User: The target is a DUF971 domain-containing protein from Nannocystis: MTVPVDLAHHVRDNALEIAWADGLRVRLPVPLLRGWCPCATCQGHAPGLRFHDHGDAITLGHAEEVGAYALGLRFSDGHDSGIFSWSFLRALAEGREPQRV

The starting antibody Fv, numbered sequentially along each chain, is: VH: QVQLVQSGAEVKKPGSSVKVSCKTSGGIFRYSAINWVRQAPGQGPEWMGRVILIDDKTNYAQKFQGRITITADKSTSTAYMELSSLTSEDTAIYYCARDYYVGRYYWFDYWGQGTLVTVSS VL: QSVLTQPPSASGTPGQRVTISCSGSSSNIGRGGVNWYQHLPGTAPKLLMSSYVPGASGVPARFSGSKSGTSASLAISGLRSEDEADYYCASWDLSLNVWVFGGGTKLTVL

Co-folded model of the target and the binder:
Amino acid sequence: MTVPVDLAHHVRDNALEIAWADGLRVRLPVPLLRGWCPCATCQGHAPGLRFHDHGDAITLGHAEEVGAYALGLRFSDGHDSGIFSWSFLRALAEGREPQRV
Amino acid sequence: QVQLVQSGAEVKKPGSSVKVSCKTSGGIFRYSAINWVRQAPGQGPEWMGRVILIDDKTNYAQKFQGRITITADKSTSTAYMELSSLTSEDTAIYYCARDYYVGRYYWFDYWGQGTLVTVSS
Amino acid sequence: QSVLTQPPSASGTPGQRVTISCSGSSSNIGRGGVNWYQHLPGTAPKLLMSSYVPGASGVPARFSGSKSGTSASLAISGLRSEDEADYYCASWDLSLNVWVFGGGTKLTVL
Repeated sequence: MTVPVDLAHHVRDNALEIAWADGLRVRLPVPLLRGWCPCATCQGHAPGLRFHDHGDAITLGHAEEVGAYALGLRFSDGHDSGIFSWSFLRALAEGREPQRV
Repeated sequence: QVQLVQSGAEVKKPGSSVKVSCKTSGGIFRYSAINWVRQAPGQGPEWMGRVILIDDKTNYAQKFQGRITITADKSTSTAYMELSSLTSEDTAIYYCARDYYVGRYYWFDYWGQGTLVTVSS
Repeated sequence: QSVLTQPPSASGTPGQRVTISCSGSSSNIGRGGVNWYQHLPGTAPKLLMSSYVPGASGVPARFSGSKSGTSASLAISGLRSEDEADYYCASWDLSLNVWVFGGGTKLTVL
């Protein structure tokens, strides 16, 4: 899907806000992002992604762009292997089945 | 694009049952719930119940408990709502609507076009 | 009687700003946030915004929402004739474990 036009970390609300050119603007809770982490450690090798609840206390420690296609996130539990492509984040924002990178 | 497409209008006699279908185009996402909401003439929307797709757990509004059954067939991406023991007070437009339902997070975003059910003697 | 309270009607002229209120409780709007829907006769209701979706796809920026305590407000600036519709608020009620709705507000333009 398209690259976002805006990205903001709302520390008080513990959420990542993402906006796209078509007008969609979504606030994704950080624990939601952690639960959907697409890395092999979190998802294994089974088909289809699963949500894994790590509790409400998970916060975002660091975010950086990875190439032109994704966002790398480091969470407060030390987990930092998650690479969230823009299309993955768009699927989460729309409540569609996310695809592994 | 997610779209919910409902079965056509129905005319029913008092005492009978109606079963309305709701098909999700583009497949059904298992981390969703399918809700049923009705709106009778001159009244606001009334939530009837839901089915949570990952575990098939249902919740029904107390008003409809005992008369309503909500199910889902994941192989056809279709949810169903059956309402029994119909009276004229059940005449309404019936909507299905999807919410995103994962862990403790949900929001109510896509609606079907509505199904008019008329109950007349 | 609706669990959430909305005014039954609202009106404005083109170009004006109109607000529609929605009053709830600590068990719904206060904790669960608010969803706003636009409903044009003969069509499916359309999400305008929610707590997790400050702006739905295809919804003009002149639609905005706010929440304070157990009340919420939908604002429409630069009012246009195509904004004439029914507007509903909704919230998940944590005590009742159900979705609750307002009775709706019929917006008339002109």

Model: All structures and binding changes here are computational predictions, and none has been checked by experiment.

User: What does heavy-chain G103L+R104G with light-chain W99D do?

Model: The predicted effect is strongly negative. In the parent, heavy-chain R104 in CDR-H3 forms salt bridges with target D53 and D56, while the other two positions make no stable contact. The mutant cannot be placed reliably. Losing a positive charge beside that acidic pair may contribute, but the three mutations cannot be separated.

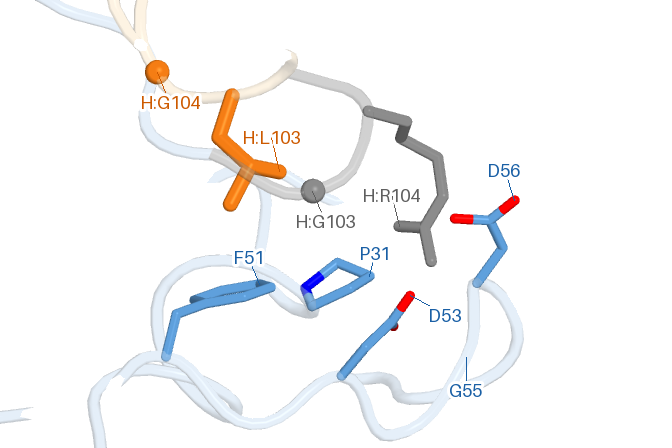
Heavy-chain G103L+R104G overlaid on the parent's pose near target F51, D53 and D56, with old side chains gray, new ones orange and target residues blue. The close-ups each come from a single predicted structure, whose polar contacts are dashed; only those that persist from model to model count as bonds in the text.

User: And heavy-chain G103L alone?

Model: Predicted affinity is much lower. The glycine has no lasting target contact, and the mutant's binding geometry is uncertain, so contacts do not explain the drop.

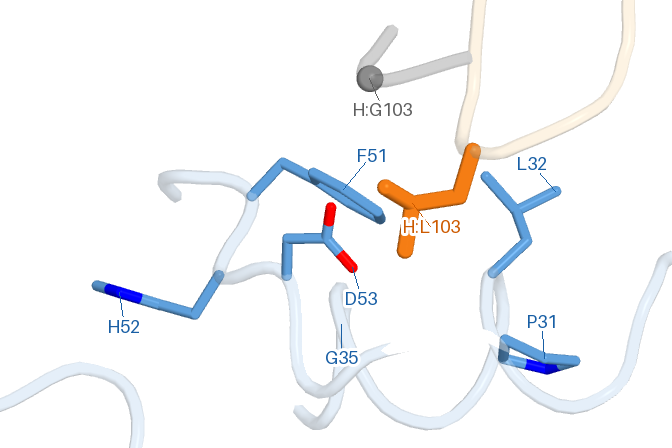
Heavy-chain G103L overlaid on the parent's pose near target L32, F51 and D53.

User: What about heavy-chain G103L with light-chain Y52L+G55R?

Model: This is expected to hurt. Heavy-chain L103 now rests against target F51 and D53. In CDR-L2, light-chain L52 keeps the tyrosine's backbone hydrogen bond to target R27 and its packing against P29. Light-chain R55, however, loses the glycine's backbone bond to target R25, a plausible cost. Why this mutant fares less badly than G103L alone is unclear.

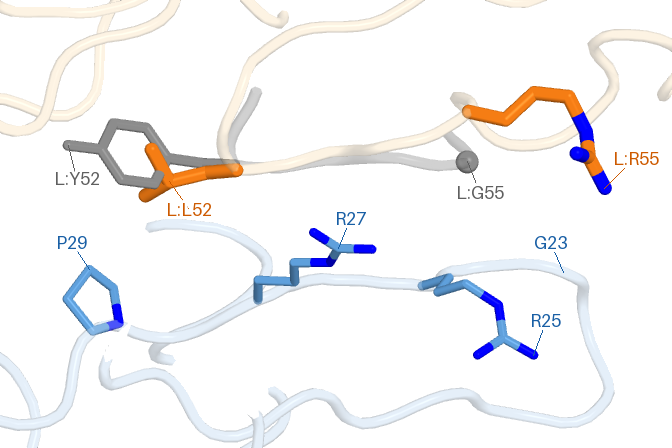
Light-chain Y52L+G55R beside target R25, R27 and P29.

User: How does heavy-chain G103F+Y105E+D109F fare?

Model: Its predicted affinity is far lower, and no dependable complex emerges. The parent's Y105 covers target P29 and L32, while its D109 only grazes target E94. Glutamate probably suits that nonpolar patch poorly, though either new phenylalanine could also disturb CDR-H3.

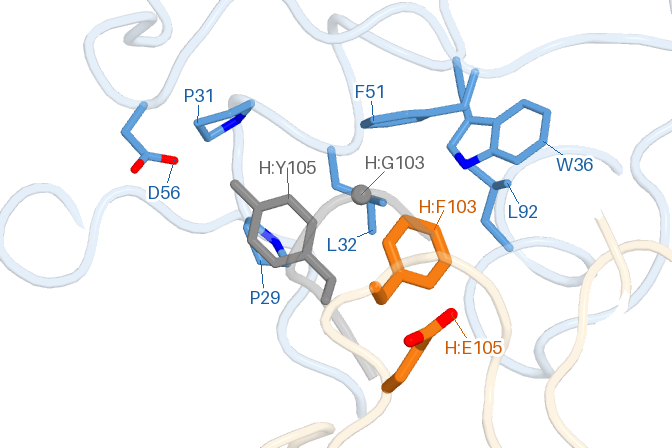
Heavy-chain G103F+Y105E overlaid on the parent's pose near target P29, L32 and F51.

User: What happens with heavy-chain F29L+Y100F and light-chain Y52W?

Model: The predicted effect is large and negative. Heavy-chain F29 in CDR-H1 originally lies against target W36 and G95 through P98. Heavy-chain Y100 touches target L32 and G95 and hydrogen-bonds to W36. The mutant's placement is unreliable, but it shrinks one aromatic anchor, strips the hydroxyl from another and enlarges the ring beside target P29. Any of these could matter.

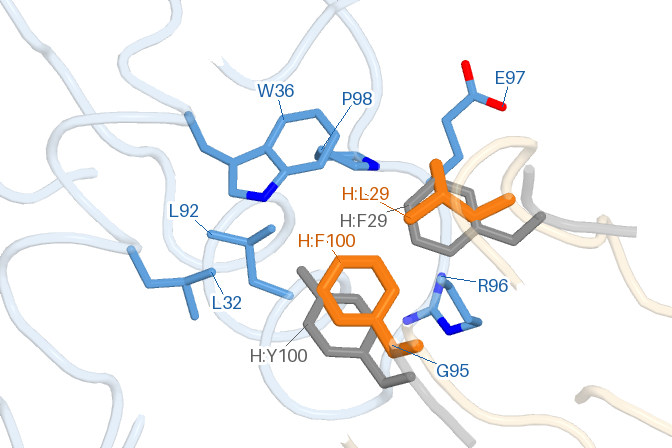
Heavy-chain F29L+Y100F near target L32, W36 and G95 through P98.

User: What does light-chain P54Y do?

Model: Predicted affinity is lower. The proline sits against the target strand at R25, V26 and R27. Tyrosine gains a backbone hydrogen bond to R25 but packs against only V26 and R27. Its large ring may fit this strand less well, outweighing the new bond.

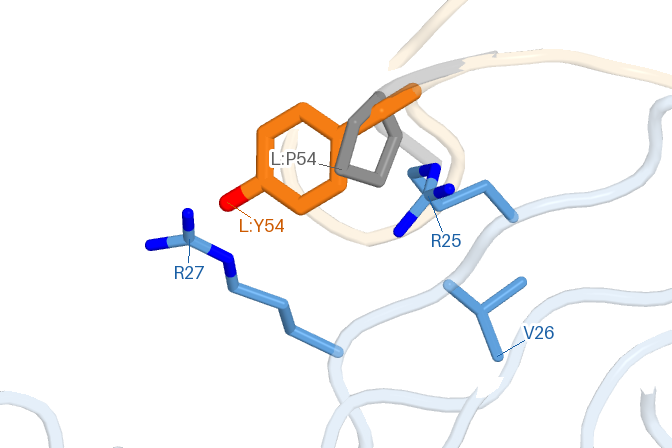
Light-chain P54Y beside target R25, V26 and R27.

User: And light-chain G32A?

Model: Predicted affinity is about the same, so the parent stays. Neither residue at this CDR-L1 position holds a target contact. The salt bridge from heavy-chain R30 to target E97 disappears in the model, with little apparent cost.

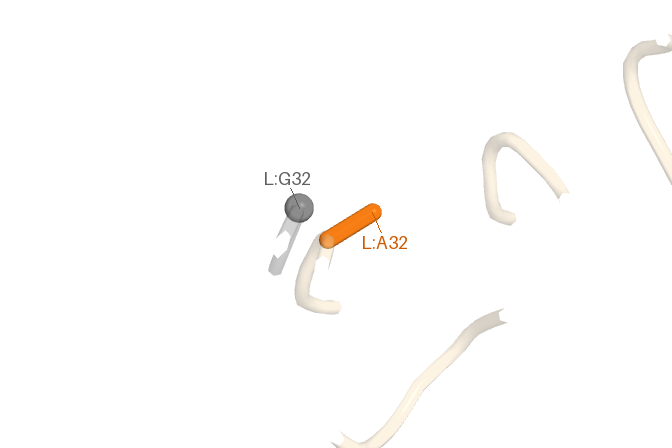
Light-chain G32A, with no target residue near enough to draw.

User: How about heavy-chain Y31D?

Model: It is expected to hurt badly. This CDR-H1 tyrosine nestles against target W36 and F51 and hydrogen-bonds to the F51 backbone. With aspartate, no trustworthy binding mode appears. A short, charged side chain probably cannot replace a ring against this aromatic surface.

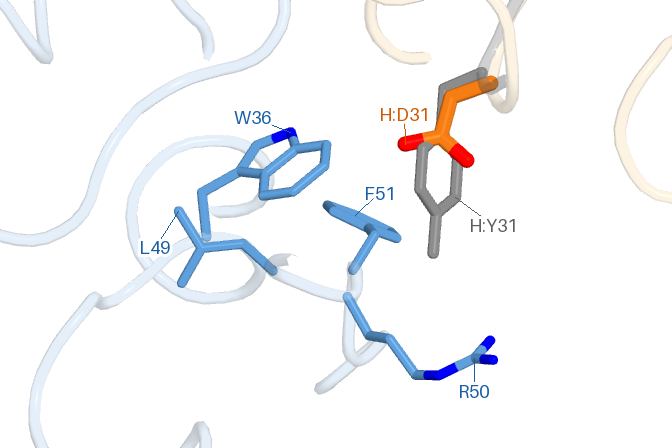
Heavy-chain Y31D overlaid on the parent's pose near target W36, R50 and F51.

User: What comes of heavy-chain R30K with light-chain Y52A+P54S?

Model: Much lower predicted affinity, and an unresolved interface. Heavy-chain R30 bonds to the target L49 backbone and pairs with E97, despite lying near the positive target R50. Lysine keeps the charge but has different hydrogen-bonding geometry. The light-chain mutations also leave less nonpolar surface to meet target R25 through R27 and P29, so the cause may be shared.

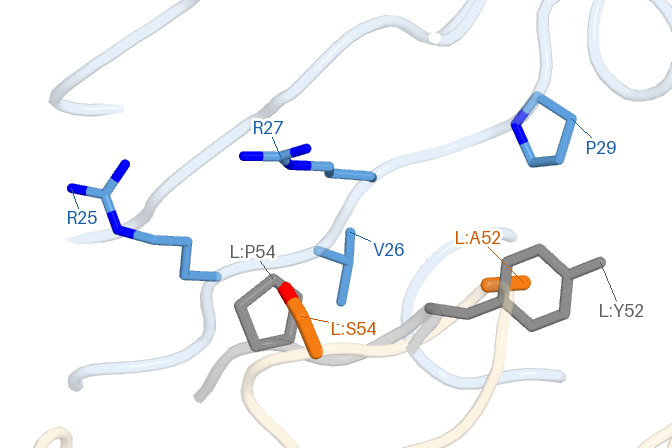
Light-chain Y52A+P54S near target R25, V26, R27 and P29.

User: And heavy-chain Y100R?

Model: The predicted effect is strongly negative, and the mutant's contacts are uncertain. Tyrosine offers both a ring against target L32 and G95 and a hydrogen bond to target W36. Arginine likely fits poorly because it brings a flexible, charged group into a largely nonpolar site.

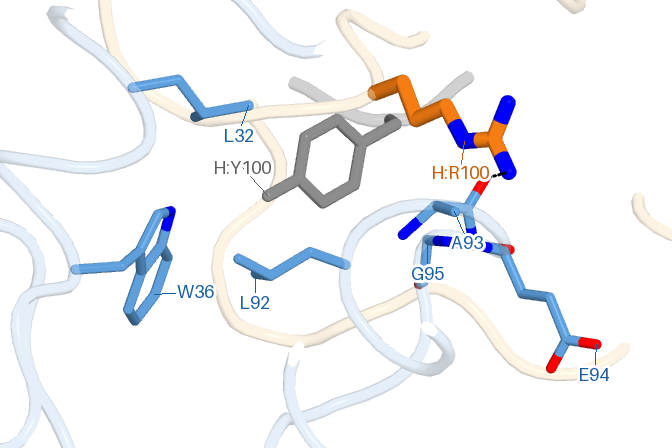
Heavy-chain Y100R among target L32, W36, E94 and G95.

User: What about heavy-chain D109T with light-chain Y52M+G55Y?

Model: This combination is expected to hurt greatly, and it yields no credible placement. Heavy-chain D109 has little contact to lose, whereas light-chain Y52 and G55 make backbone bonds to target R27 and R25. Replacing glycine with a bulky ring may disrupt that pairing, although this mutant does not isolate it.

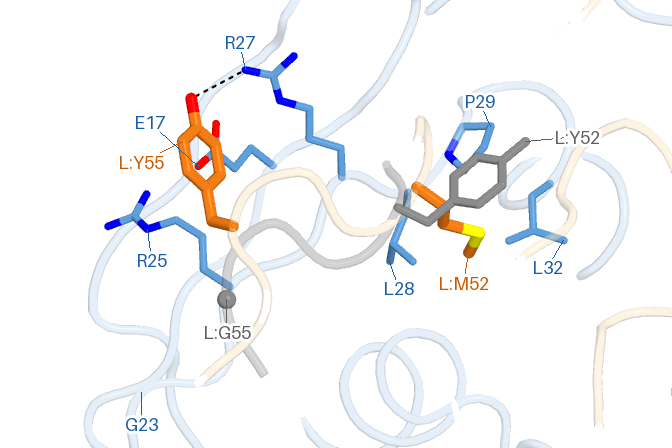
Light-chain Y52M+G55Y near target R25, R27 and P29.

User: How does light-chain V53I fare?

Model: The predicted effect is roughly neutral, and the starting design remains the parent. Both side chains lean on target V26, and the extra carbon finds no new partner.

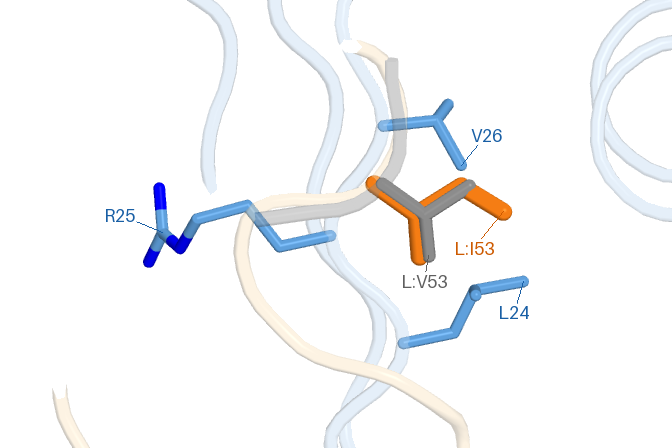
Light-chain V53I beside target L24, R25 and V26.

User: And light-chain P54I?

Model: Predicted affinity is higher, and this mutant becomes the parent. Isoleucine has the backbone NH that proline lacks, and it gains a backbone hydrogen bond to target R25 while packing against R25 and R27. Light-chain V53 meanwhile loses its contact with target V26. Tyrosine also gains that bond, so the difference plausibly lies in the branched aliphatic side chain staying against target R25.

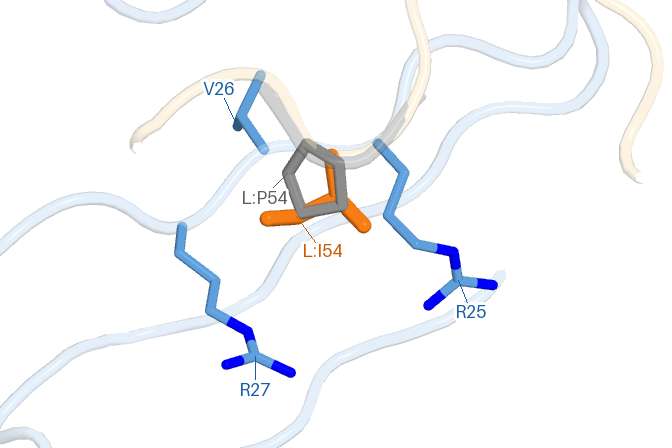
Light-chain P54I beside target R25, V26 and R27.

User: What does light-chain G55R do on this parent?

Model: It makes predicted affinity far lower, so it is dropped. Glycine pairs with the target R25 backbone, while the arginine mutant has no well-defined bound position. The loop may need glycine's small size or backbone freedom, which fits both earlier mutants that replace it.

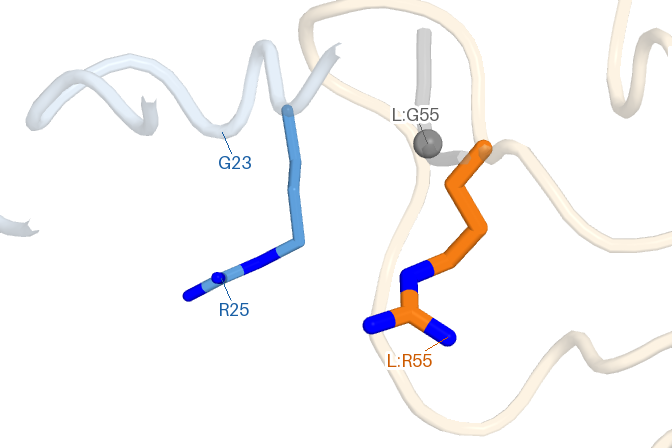
Light-chain G55R overlaid on the parent's pose near target G23 and R25.

User: What about heavy-chain G103L with light-chain S57A+L94F?

Model: The predicted effect is positive, and all three mutations are kept. Heavy-chain L103 adds packing against target F51 and D53. Light-chain A57 gives up serine's hydrogen bond to target D22 and only brushes D22, G23, L24 and R90. Light-chain position 94 in CDR-L3 makes no stable contact either way. The leucine's packing may contribute, but G103L alone is strongly negative in the starting design, so no single mutation earns the credit.

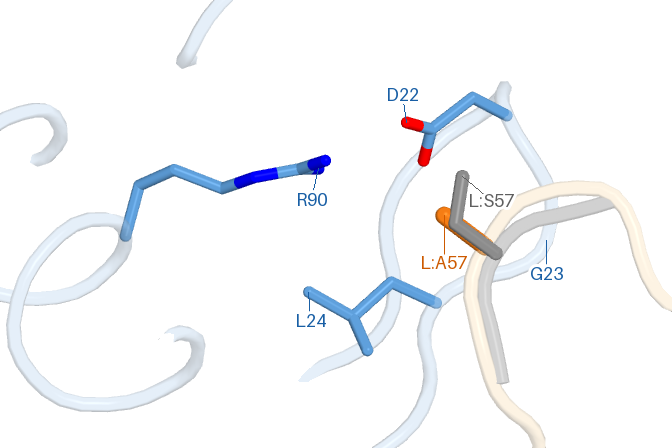
Light-chain S57A near target D22, G23, L24 and R90.

User: Which design is best overall, and what does this target want?

Model: The best carries heavy-chain G103L and light-chain P54I+S57A+L94F: VH: QVQLVQSGAEVKKPGSSVKVSCKTSGGIFRYSAINWVRQAPGQGPEWMGRVILIDDKTNYAQKFQGRITITADKSTSTAYMELSSLTSEDTAIYYCARDYYVLRYYWFDYWGQGTLVTVSS VL: QSVLTQPPSASGTPGQRVTISCSGSSSNIGRGGVNWYQHLPGTAPKLLMSSYVIGAAGVPARFSGSKSGTSASLAISGLRSEDEADYYCASWDFSLNVWVFGGGTKLTVL

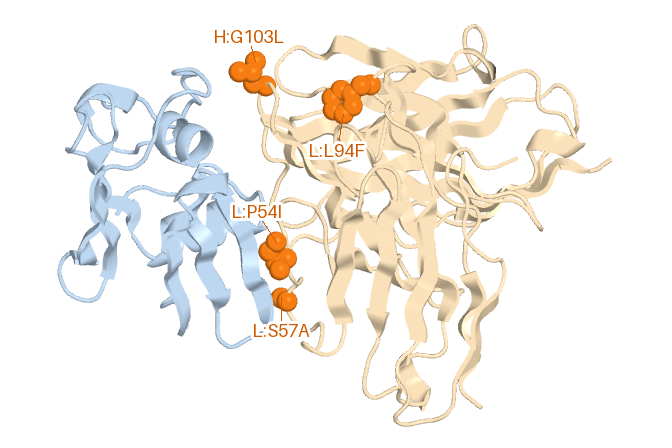
The final complex, with the target pale blue, the antibody pale orange and the mutated side chains as orange spheres.

Its predicted affinity is far higher than the starting design's, with moderate confidence in the modelled interface.

On the heavy chain, the predictions favor aromatics at F29, Y31, Y100 and Y105, covering target P29, L32, W36, F51 and the stretch around G95. Arginines supply polar contacts: heavy-chain R104 meets target D53 and D56, and heavy-chain R30 and the untested R98 bond to the target backbone. Leucine at heavy-chain 103 is favored only in the final combination.

On the light chain, they favor CDR-L2 pairing its backbone with target R25 and R27, using Y52, a branched aliphatic residue such as isoleucine at 54, and glycine at 55. They argue against charged replacements for heavy-chain Y31 or Y100, tyrosine at light-chain 54, and bulky side chains at light-chain 55.